# A nanobody against a Sphingomonas sigma-70 region 4 protein

The target was a sigma-70 region 4 domain-containing protein from an unclassified Sphingomonas, possibly a single domain of it.

Target sequence: MCNKISDTEALERIAAALESMPDWPRAVFVRHRFDDADYSTIAAELRISVKLVERHFATAMLHLHRAVFEDDQP

Starting nanobody, numbered sequentially along the chain: QVQLVESGGGLVQPGGSLRLSCAASGFTGLILKMGWYRQAPGKQRELVARFILGRSPNYADSVKGRFTISGDNAKNTVYLQMNSLKPEDTAVYYCNADGISYGGGLTISDYWGQGTQVTVSS

Structure prediction before any mutation:
């Protein structure tokens, strides 16, 4: 049995994960990818280090990865 | 290889209309956003319209009400209907797509087309 979901379902899961993930990872992801802000700009806006911005982005990517590739129960 | 293929540019009179198309091919993953930027001579490139997965389209203030982005990110194609064109809309219009690739894990990649000229002149 093939476990691969359709591209349409993957996109819907990504949208849902953006809505449900913690606020800081979501804010960093949206600022960086949707608004084209670089990490130094985001760091200045949020008054945190660039390294912490990078960690929030990595957390956001982990949530997205889980939404698309993992079929675990909540 | 990923290719963005643009079409629909040309010469049109003020008040006229054009429809731009952009299709992504060769991509193995998901397109998160896809849309249009433009660059007039001597100016910085600017966002025109963008379709973002799971959200309403975004438009630059200067084109709201005149331009409409449409299409389907699942089909990796977007269109830009440009109505009520003005001389200030004259620019090279670039298709842009941003997506997630699945190979070996999630990575985010950014792609650009070669541009299509739109000229609005009497």

The complexes described here were modelled, and every binding outcome is a prediction drawn from them, not a measurement.

## The three CDR loops

The first trial made the swap Leu32Phe in the nanobody's CDR1. The parent, meaning the best design so far, was the starting sequence, which the model could not place reliably on the target, so Leu32 had no known partners. Predicted binding was about unchanged, and the swap was dropped. The larger, aromatic side chain left the placement uncertain.

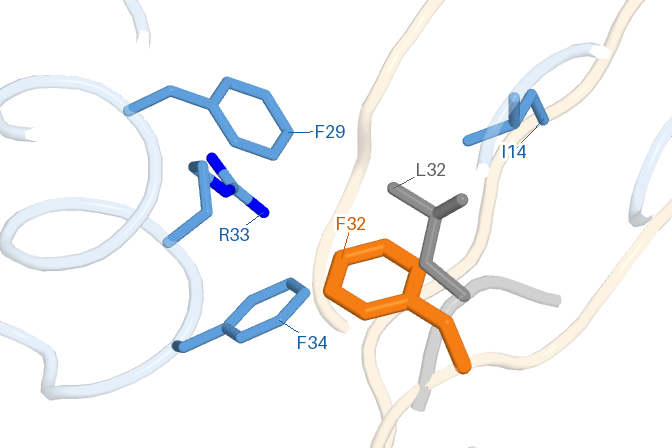
Leu32Phe near target Ile14, Phe29, Arg33 and Phe34, with the old side chain in gray, the new one in orange and target residues in blue. The close-ups each come from a single predicted structure, whose polar contacts are dashed; the text counts only contacts that most of the models share.

Ile108Asp put a negative charge in CDR3, replacing an isoleucine whose contacts were likewise unknown. The variant was predicted to bind more weakly and was discarded. Losing a hydrophobic side chain may have mattered, but there was no dependable complex in which to check this.

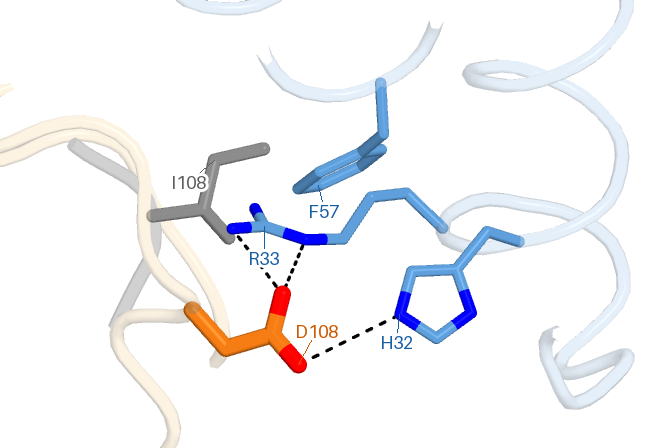
Ile108Asp with target His32, Arg33 and Phe57, the old binder overlaid on the new pose.

In CDR1, Leu30Phe exchanged another leucine without established partners for an aromatic ring. By the model, the variant was about as likely to bind as the parent. Its position on the target remained unsettled, and Leu30 stayed.

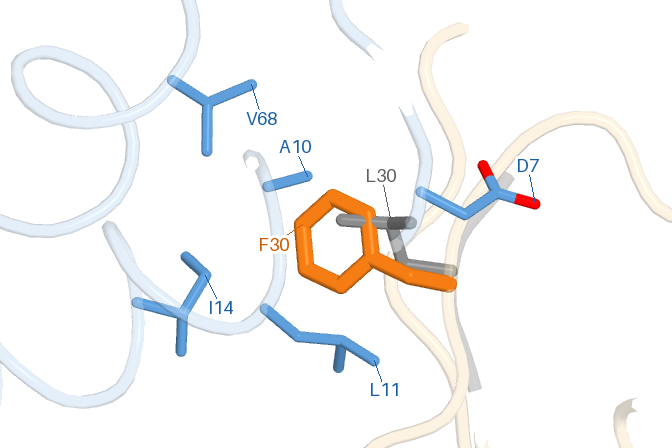
Leu30Phe near target Asp7, Ala10, Leu11, Ile14 and Val68.

Lys33Arg kept a positive charge in CDR1 but spread it over a broader guanidinium group. No contacts could be assigned to the lysine. The swap was expected to hurt and was rejected. The arginine had no clear partners either, though the result suggested that charge alone did not define what this position needed.

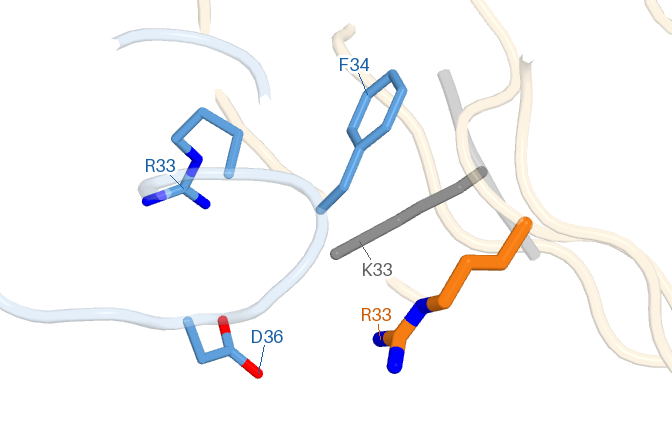
Lys33Arg in the binder, near target Arg33, Phe34 and Asp36.

Asp98Tyr replaced a small CDR3 acid, also without known contacts, with a large neutral ring. The model made this variant less likely to bind, so Asp98 was retained. With neither design reliably placed, the loss of charge could not be separated from the gain in bulk.

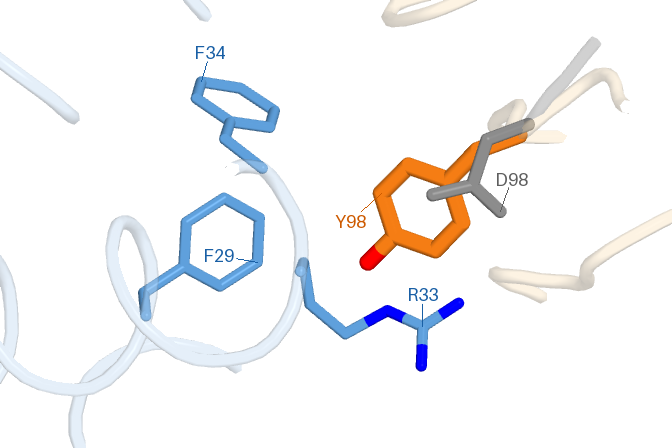
Asp98Tyr near target Phe29, Arg33 and Phe34.

Lys33Glu reversed the charge of the CDR1 lysine, whose partners were still undefined. Weaker binding was predicted, and the parent stood. No trustworthy contacts emerged, but the setbacks with both arginine and glutamate pointed to a preference for lysine's particular combination of shape and charge.

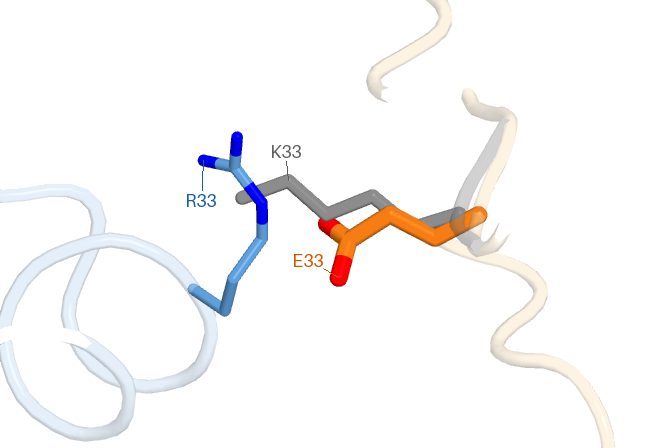
Lys33Glu in the binder with target Arg33, the old binder overlaid on the new pose.

In CDR2, Arg55Trp traded a charged residue with no assigned contacts for a broad aromatic one. This was expected neither to help nor to hurt, and it was not kept. The added hydrophobic surface did not settle the nanobody onto a definite site.

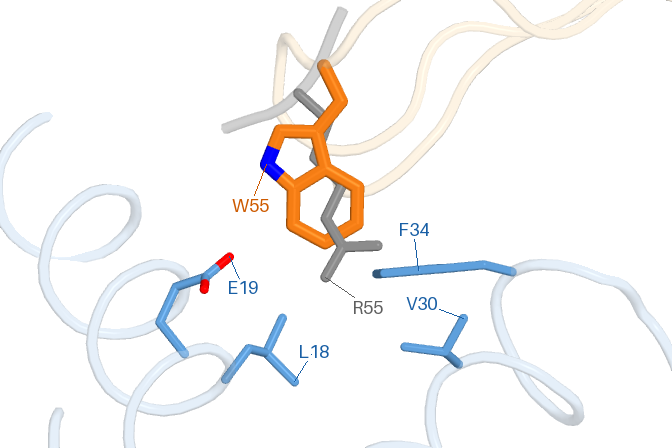
Arg55Trp near target Leu18, Glu19, Val30 and Phe34.

## CDR3 and the target's helices

Ser109His enlarged a small polar residue in CDR3 that had no identifiable partners. The variant was predicted to bind more tightly and became the parent. The model now placed the nanobody with confidence, yet His109 only grazed target Arg33. So marginal a contact did not explain the gain, which may have come indirectly from a change in the loop's preferred shape.

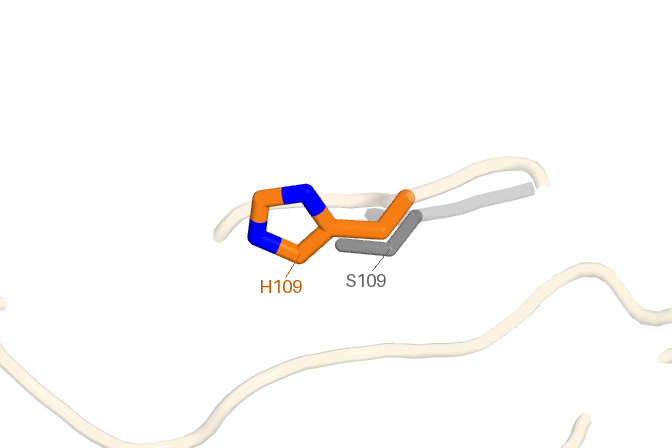
Ser109His, with no target residue near enough to be drawn.

In this new parent, Ile108 lay against target Phe29, Arg33 and Met61. The swap Ile108Pro replaced its branched side chain with a ring that restricts the backbone. Predicted binding became much weaker, and the swap was dropped. The complex was no longer well defined, perhaps because the loop in this parent could not afford to lose the isoleucine's packing or its backbone freedom.

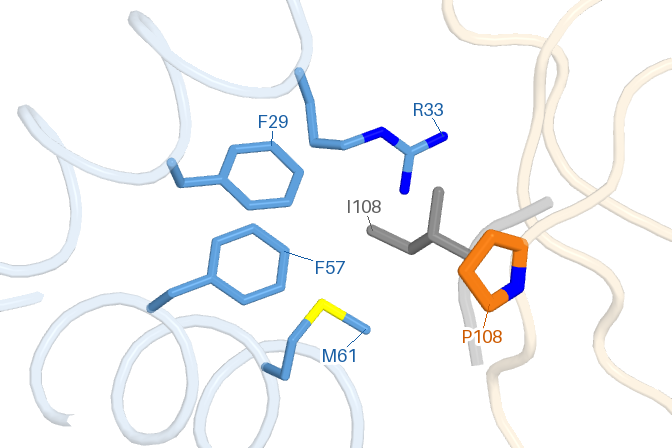
Ile108Pro near target Phe29, Arg33, Phe57 and Met61.

Leu106Glu introduced an acid where the binder's leucine rested on target Met61, Leu64, His65 and Phe69. The variant was far less likely to bind, by the model, and was set aside. It had no reliable placement. That helical patch is largely hydrophobic, and a carboxylate there would probably give up water with little compensation.

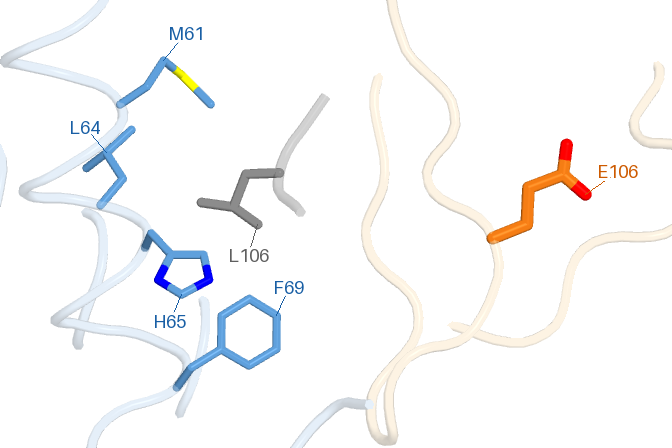
Leu106Glu laid onto the parent's pose, with target Met61, Leu64, His65 and Phe69.

Leu106Pro put a compact, nonpolar ring in place of the same leucine, on the same patch. This was expected to hurt badly, and the parent was retained. Again the model could not position the nanobody. Proline probably lacked the reach to cover the surface, and it may also have bent the loop unfavorably.

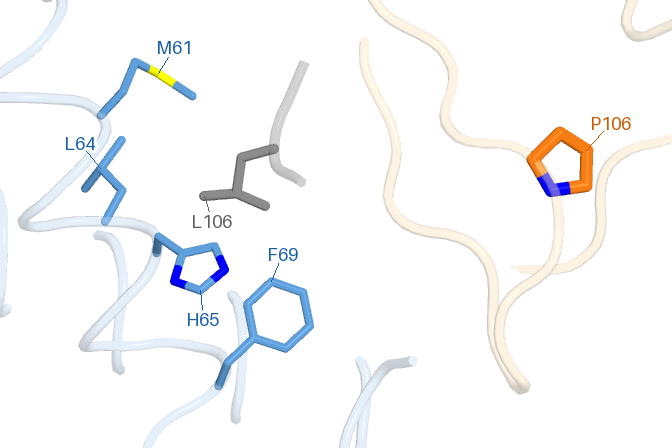
Leu106Pro laid onto the parent's pose, with target Met61, Leu64, His65 and Phe69.

Leu106Trp offered that patch an indole ring in place of the leucine. Much tighter binding was predicted, and the variant became the parent, carrying Ser109His/Leu106Trp. Trp106 kept all the leucine's partners, extended to target Val68 and formed a hydrogen bond to the backbone of target Met61. In CDR2, the binder's Leu53 also gained contact with target Ile14. Tryptophan likely suited the site because it combines a wide nonpolar face with a ring NH that can donate a hydrogen bond.

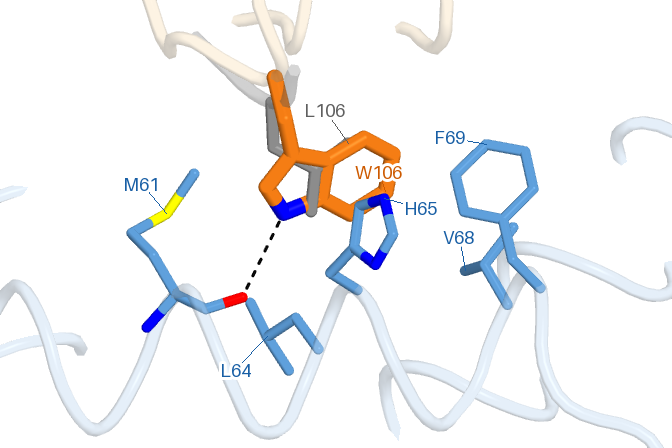
Leu106Trp near target Met61, Leu64, His65, Val68 and Phe69.

Trp106Gln substituted a flexible amide for the ring that covered this patch and bonded to the target's Met61 backbone. The variant was predicted to bind far more weakly, so Trp106 stayed. The model lost its clear picture of the complex. Glutamine can also donate a hydrogen bond, which suggested that this ability was of little use without broad hydrophobic coverage.

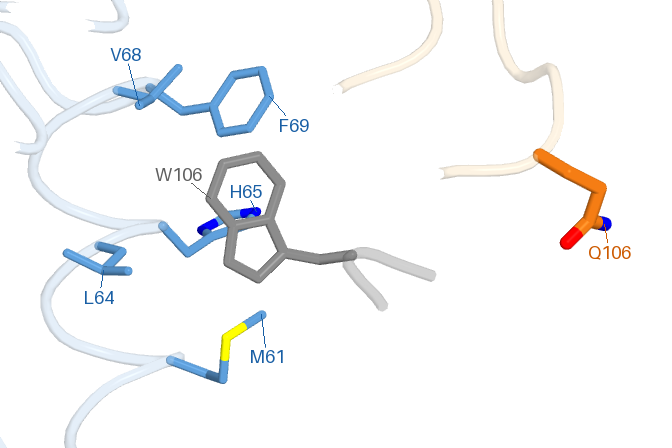
Trp106Gln laid onto the parent's pose, with target Met61, Leu64, His65, Val68 and Phe69.

## The surface around target Phe29 and Met61

Ile31Asp placed a charge at a CDR1 position that only brushed target Leu11. The likelihood of binding, by the model, hardly moved, and the swap was not adopted. Asp31 was just as peripheral. Elsewhere, the binder's Leu32 gained packing on target Ile14, Phe29 and Phe34, while its Ile108 lost contact with Phe29. Position 31 probably tolerated the acid because it sat at the rim of the interface, where a charge can remain in water.

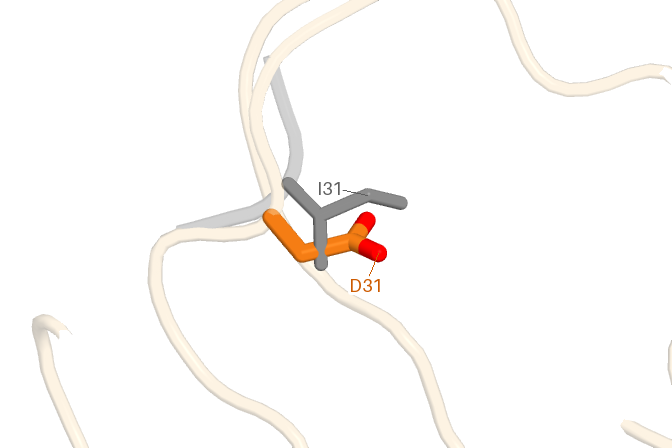
Ile31Asp, with no target residue close enough to appear.

Ile100Phe enlarged a CDR3 residue that leaned on target Met61. The variant was predicted to bind about as tightly as the parent, which remained in place. Phe100 reached target Ile14, Phe29 and Leu64 as well as Met61, and the binder's Leu32 picked up target Phe29 and Phe34. These additions did not account for the unchanged prediction, a reminder that touching more residues need not mean fitting better.

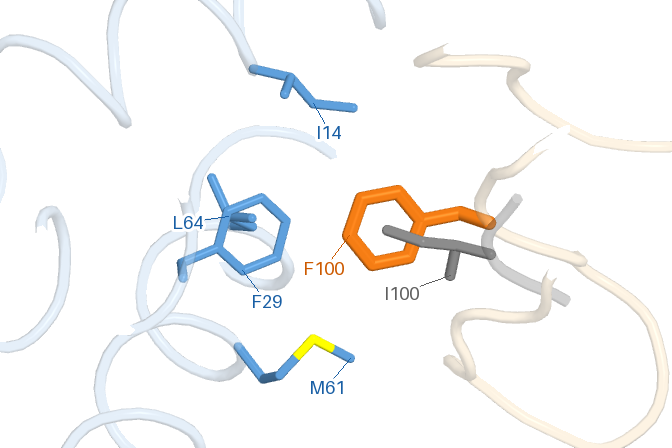
Ile100Phe near target Ile14, Phe29, Met61 and Leu64.

Ile108Pro was then tried in the parent containing Trp106, where the isoleucine contacted target Phe29, Arg33, Phe57 and Met61. This time the swap was expected to help, and it was carried forward. Pro108 gave up Phe29 but kept the other partners. The binder's Leu32 gained target Phe29 and Phe34, its Lys33 gained a hydrogen bond to the Phe34 backbone, and its Leu53 lost contact with Phe34.

The same swap had been strongly unfavorable beside Leu106, and the two parents differed only at that position. One plausible reading is that, once tryptophan anchored CDR3, proline could stiffen a useful loop shape while CDR1 took over the packing on target Phe29.

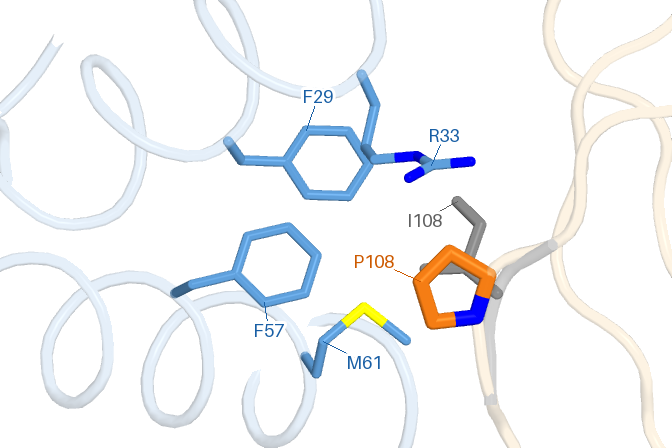
Ile108Pro in the Trp106 background, near target Phe29, Arg33, Phe57 and Met61.

Thr107Ile removed the hydroxyl from the residue between Trp106 and Pro108, which made only glancing contact with target Met61. The model rated the variant much less likely to bind, and it was rejected. Ile107 merely skimmed target Arg33, but other contacts shifted. The binder's Leu32 lost target Phe29 and Phe34, its Ile100 moved from Met61 to Phe69, and its Tyr102 formed a hydrogen bond with target Asp7. The threonine may therefore have supported the loop arrangement despite contributing little directly.

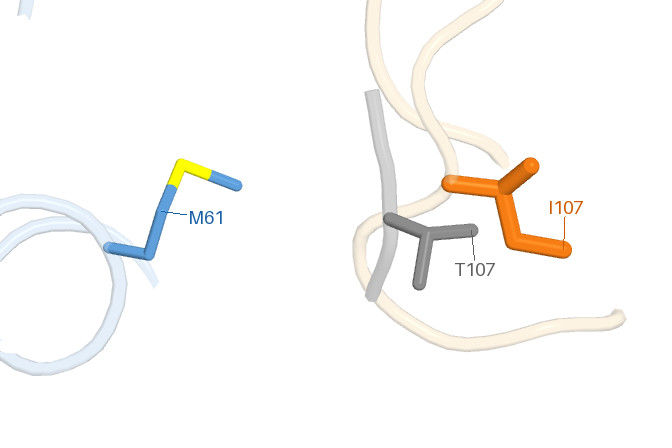
Thr107Ile near target Met61.

## CDR1 beside target Phe34

Lys33Val shortened and neutralized a well-connected binder residue. The lysine hydrogen-bonded to the backbone of target Arg33 and Phe34, lay along Phe34 and formed a salt bridge with Asp36 in a target loop. Far weaker binding was predicted, and Lys33 was kept. The variant could not be placed with confidence. Valine has neither the reach nor the charged tip for those interactions. The earlier arginine and glutamate results, although obtained without a settled complex, were consistent with a site that needs a slender, positive side chain.

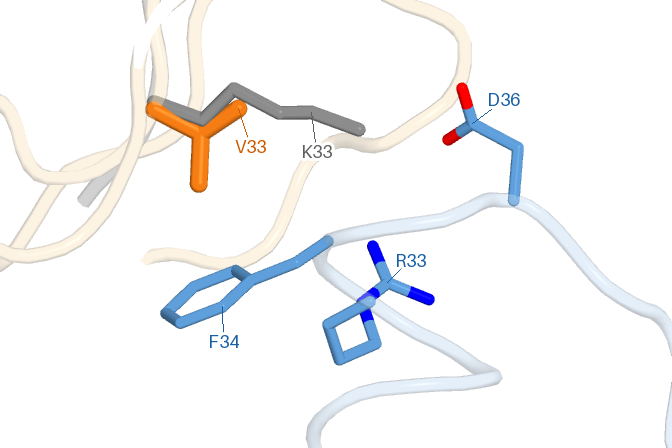
Lys33Val laid onto the parent's pose, with target Arg33, Phe34 and Asp36.

Leu32Phe was revisited now that the binder's leucine nestled against target Ile14, Phe29 and Phe34. The swap was expected to hurt greatly and was discarded. Phe32 kept Phe29 and Phe34 but exchanged Ile14 for target Arg33. The binder's Leu30 gained Ile14, while its Lys33 lost the hydrogen bond to the Phe34 backbone. The rigid ring probably displaced CDR1 from a close fit. That could explain why it made no difference in the starting design, which had no defined fit to disturb.

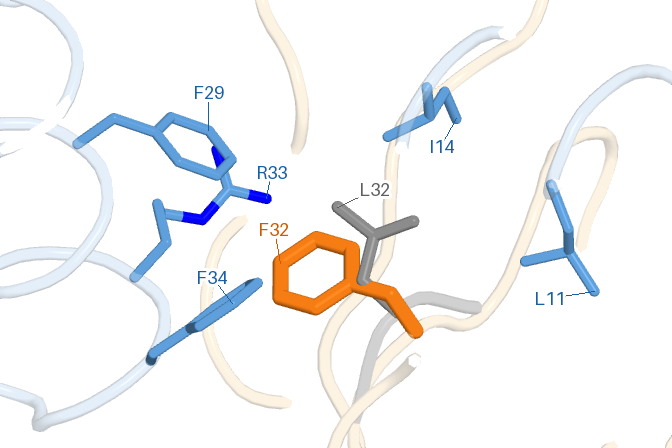
Leu32Phe in the Ser109His/Leu106Trp/Ile108Pro background, near target Leu11, Ile14, Phe29, Arg33 and Phe34.

## The assembled interface

The best design overall carried Ser109His/Leu106Trp/Ile108Pro. It was predicted to bind far more tightly than the starting nanobody, with a confidently modelled interface.

Final sequence: QVQLVESGGGLVQPGGSLRLSCAASGFTGLILKMGWYRQAPGKQRELVARFILGRSPNYADSVKGRFTISGDNAKNTVYLQMNSLKPEDTAVYYCNADGISYGGGWTPHDYWGQGTQVTVSS

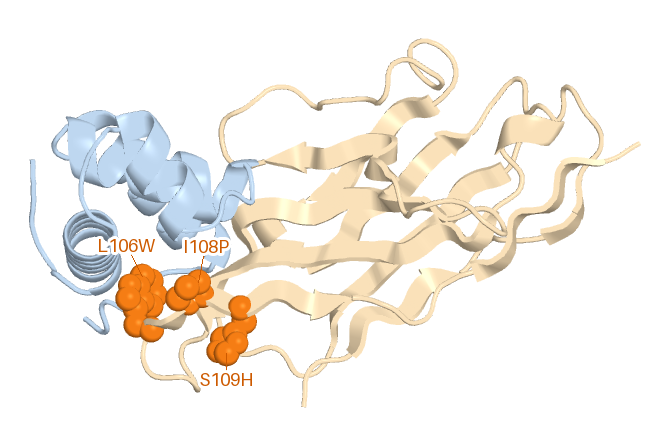
The final complex, with the target in pale blue, the binder in pale orange and the side chains that differ from the start as orange spheres.

## What this target wants from a binder

The predictions favor a large aromatic anchor on the target's helical patch of Met61, Leu64, His65, Val68 and Phe69. The binder's Trp106 supplied it, together with a backbone hydrogen bond, flanked by Ile100 on Met61 and Tyr102 on Phe69. Charged, polar or compact replacements at position 106 were strongly disfavored. Pro108 suited target Arg33, Phe57 and Met61, but only with the tryptophan present. Threonine was preferred to isoleucine at 107, and histidine to serine at 109, probably for indirect reasons.

On the neighboring hydrophobic surface, the predictions favor leucine over phenylalanine at binder position 32, against target Ile14, Phe29 and Phe34. Other aliphatic residues completed the modelled packing: Leu30 on target Asp7, Ala10 and Leu11, Ile52 on Phe34, and Leu53 on Leu11, Ile14 and Ala15.

At the polar edge, the predictions favor lysine at binder position 33, reaching both target Asp36 and the nearby backbone. The binder's Arg50 also paired with Asp36, and its Asp98 with target Arg33. The changes to avoid are those that disturb these charged pairs, strip hydrophobic surface from the anchor or crowd position 32. Extra aromatic bulk at positions 30, 55 and 100 brought no predicted gain in the designs where it was tried.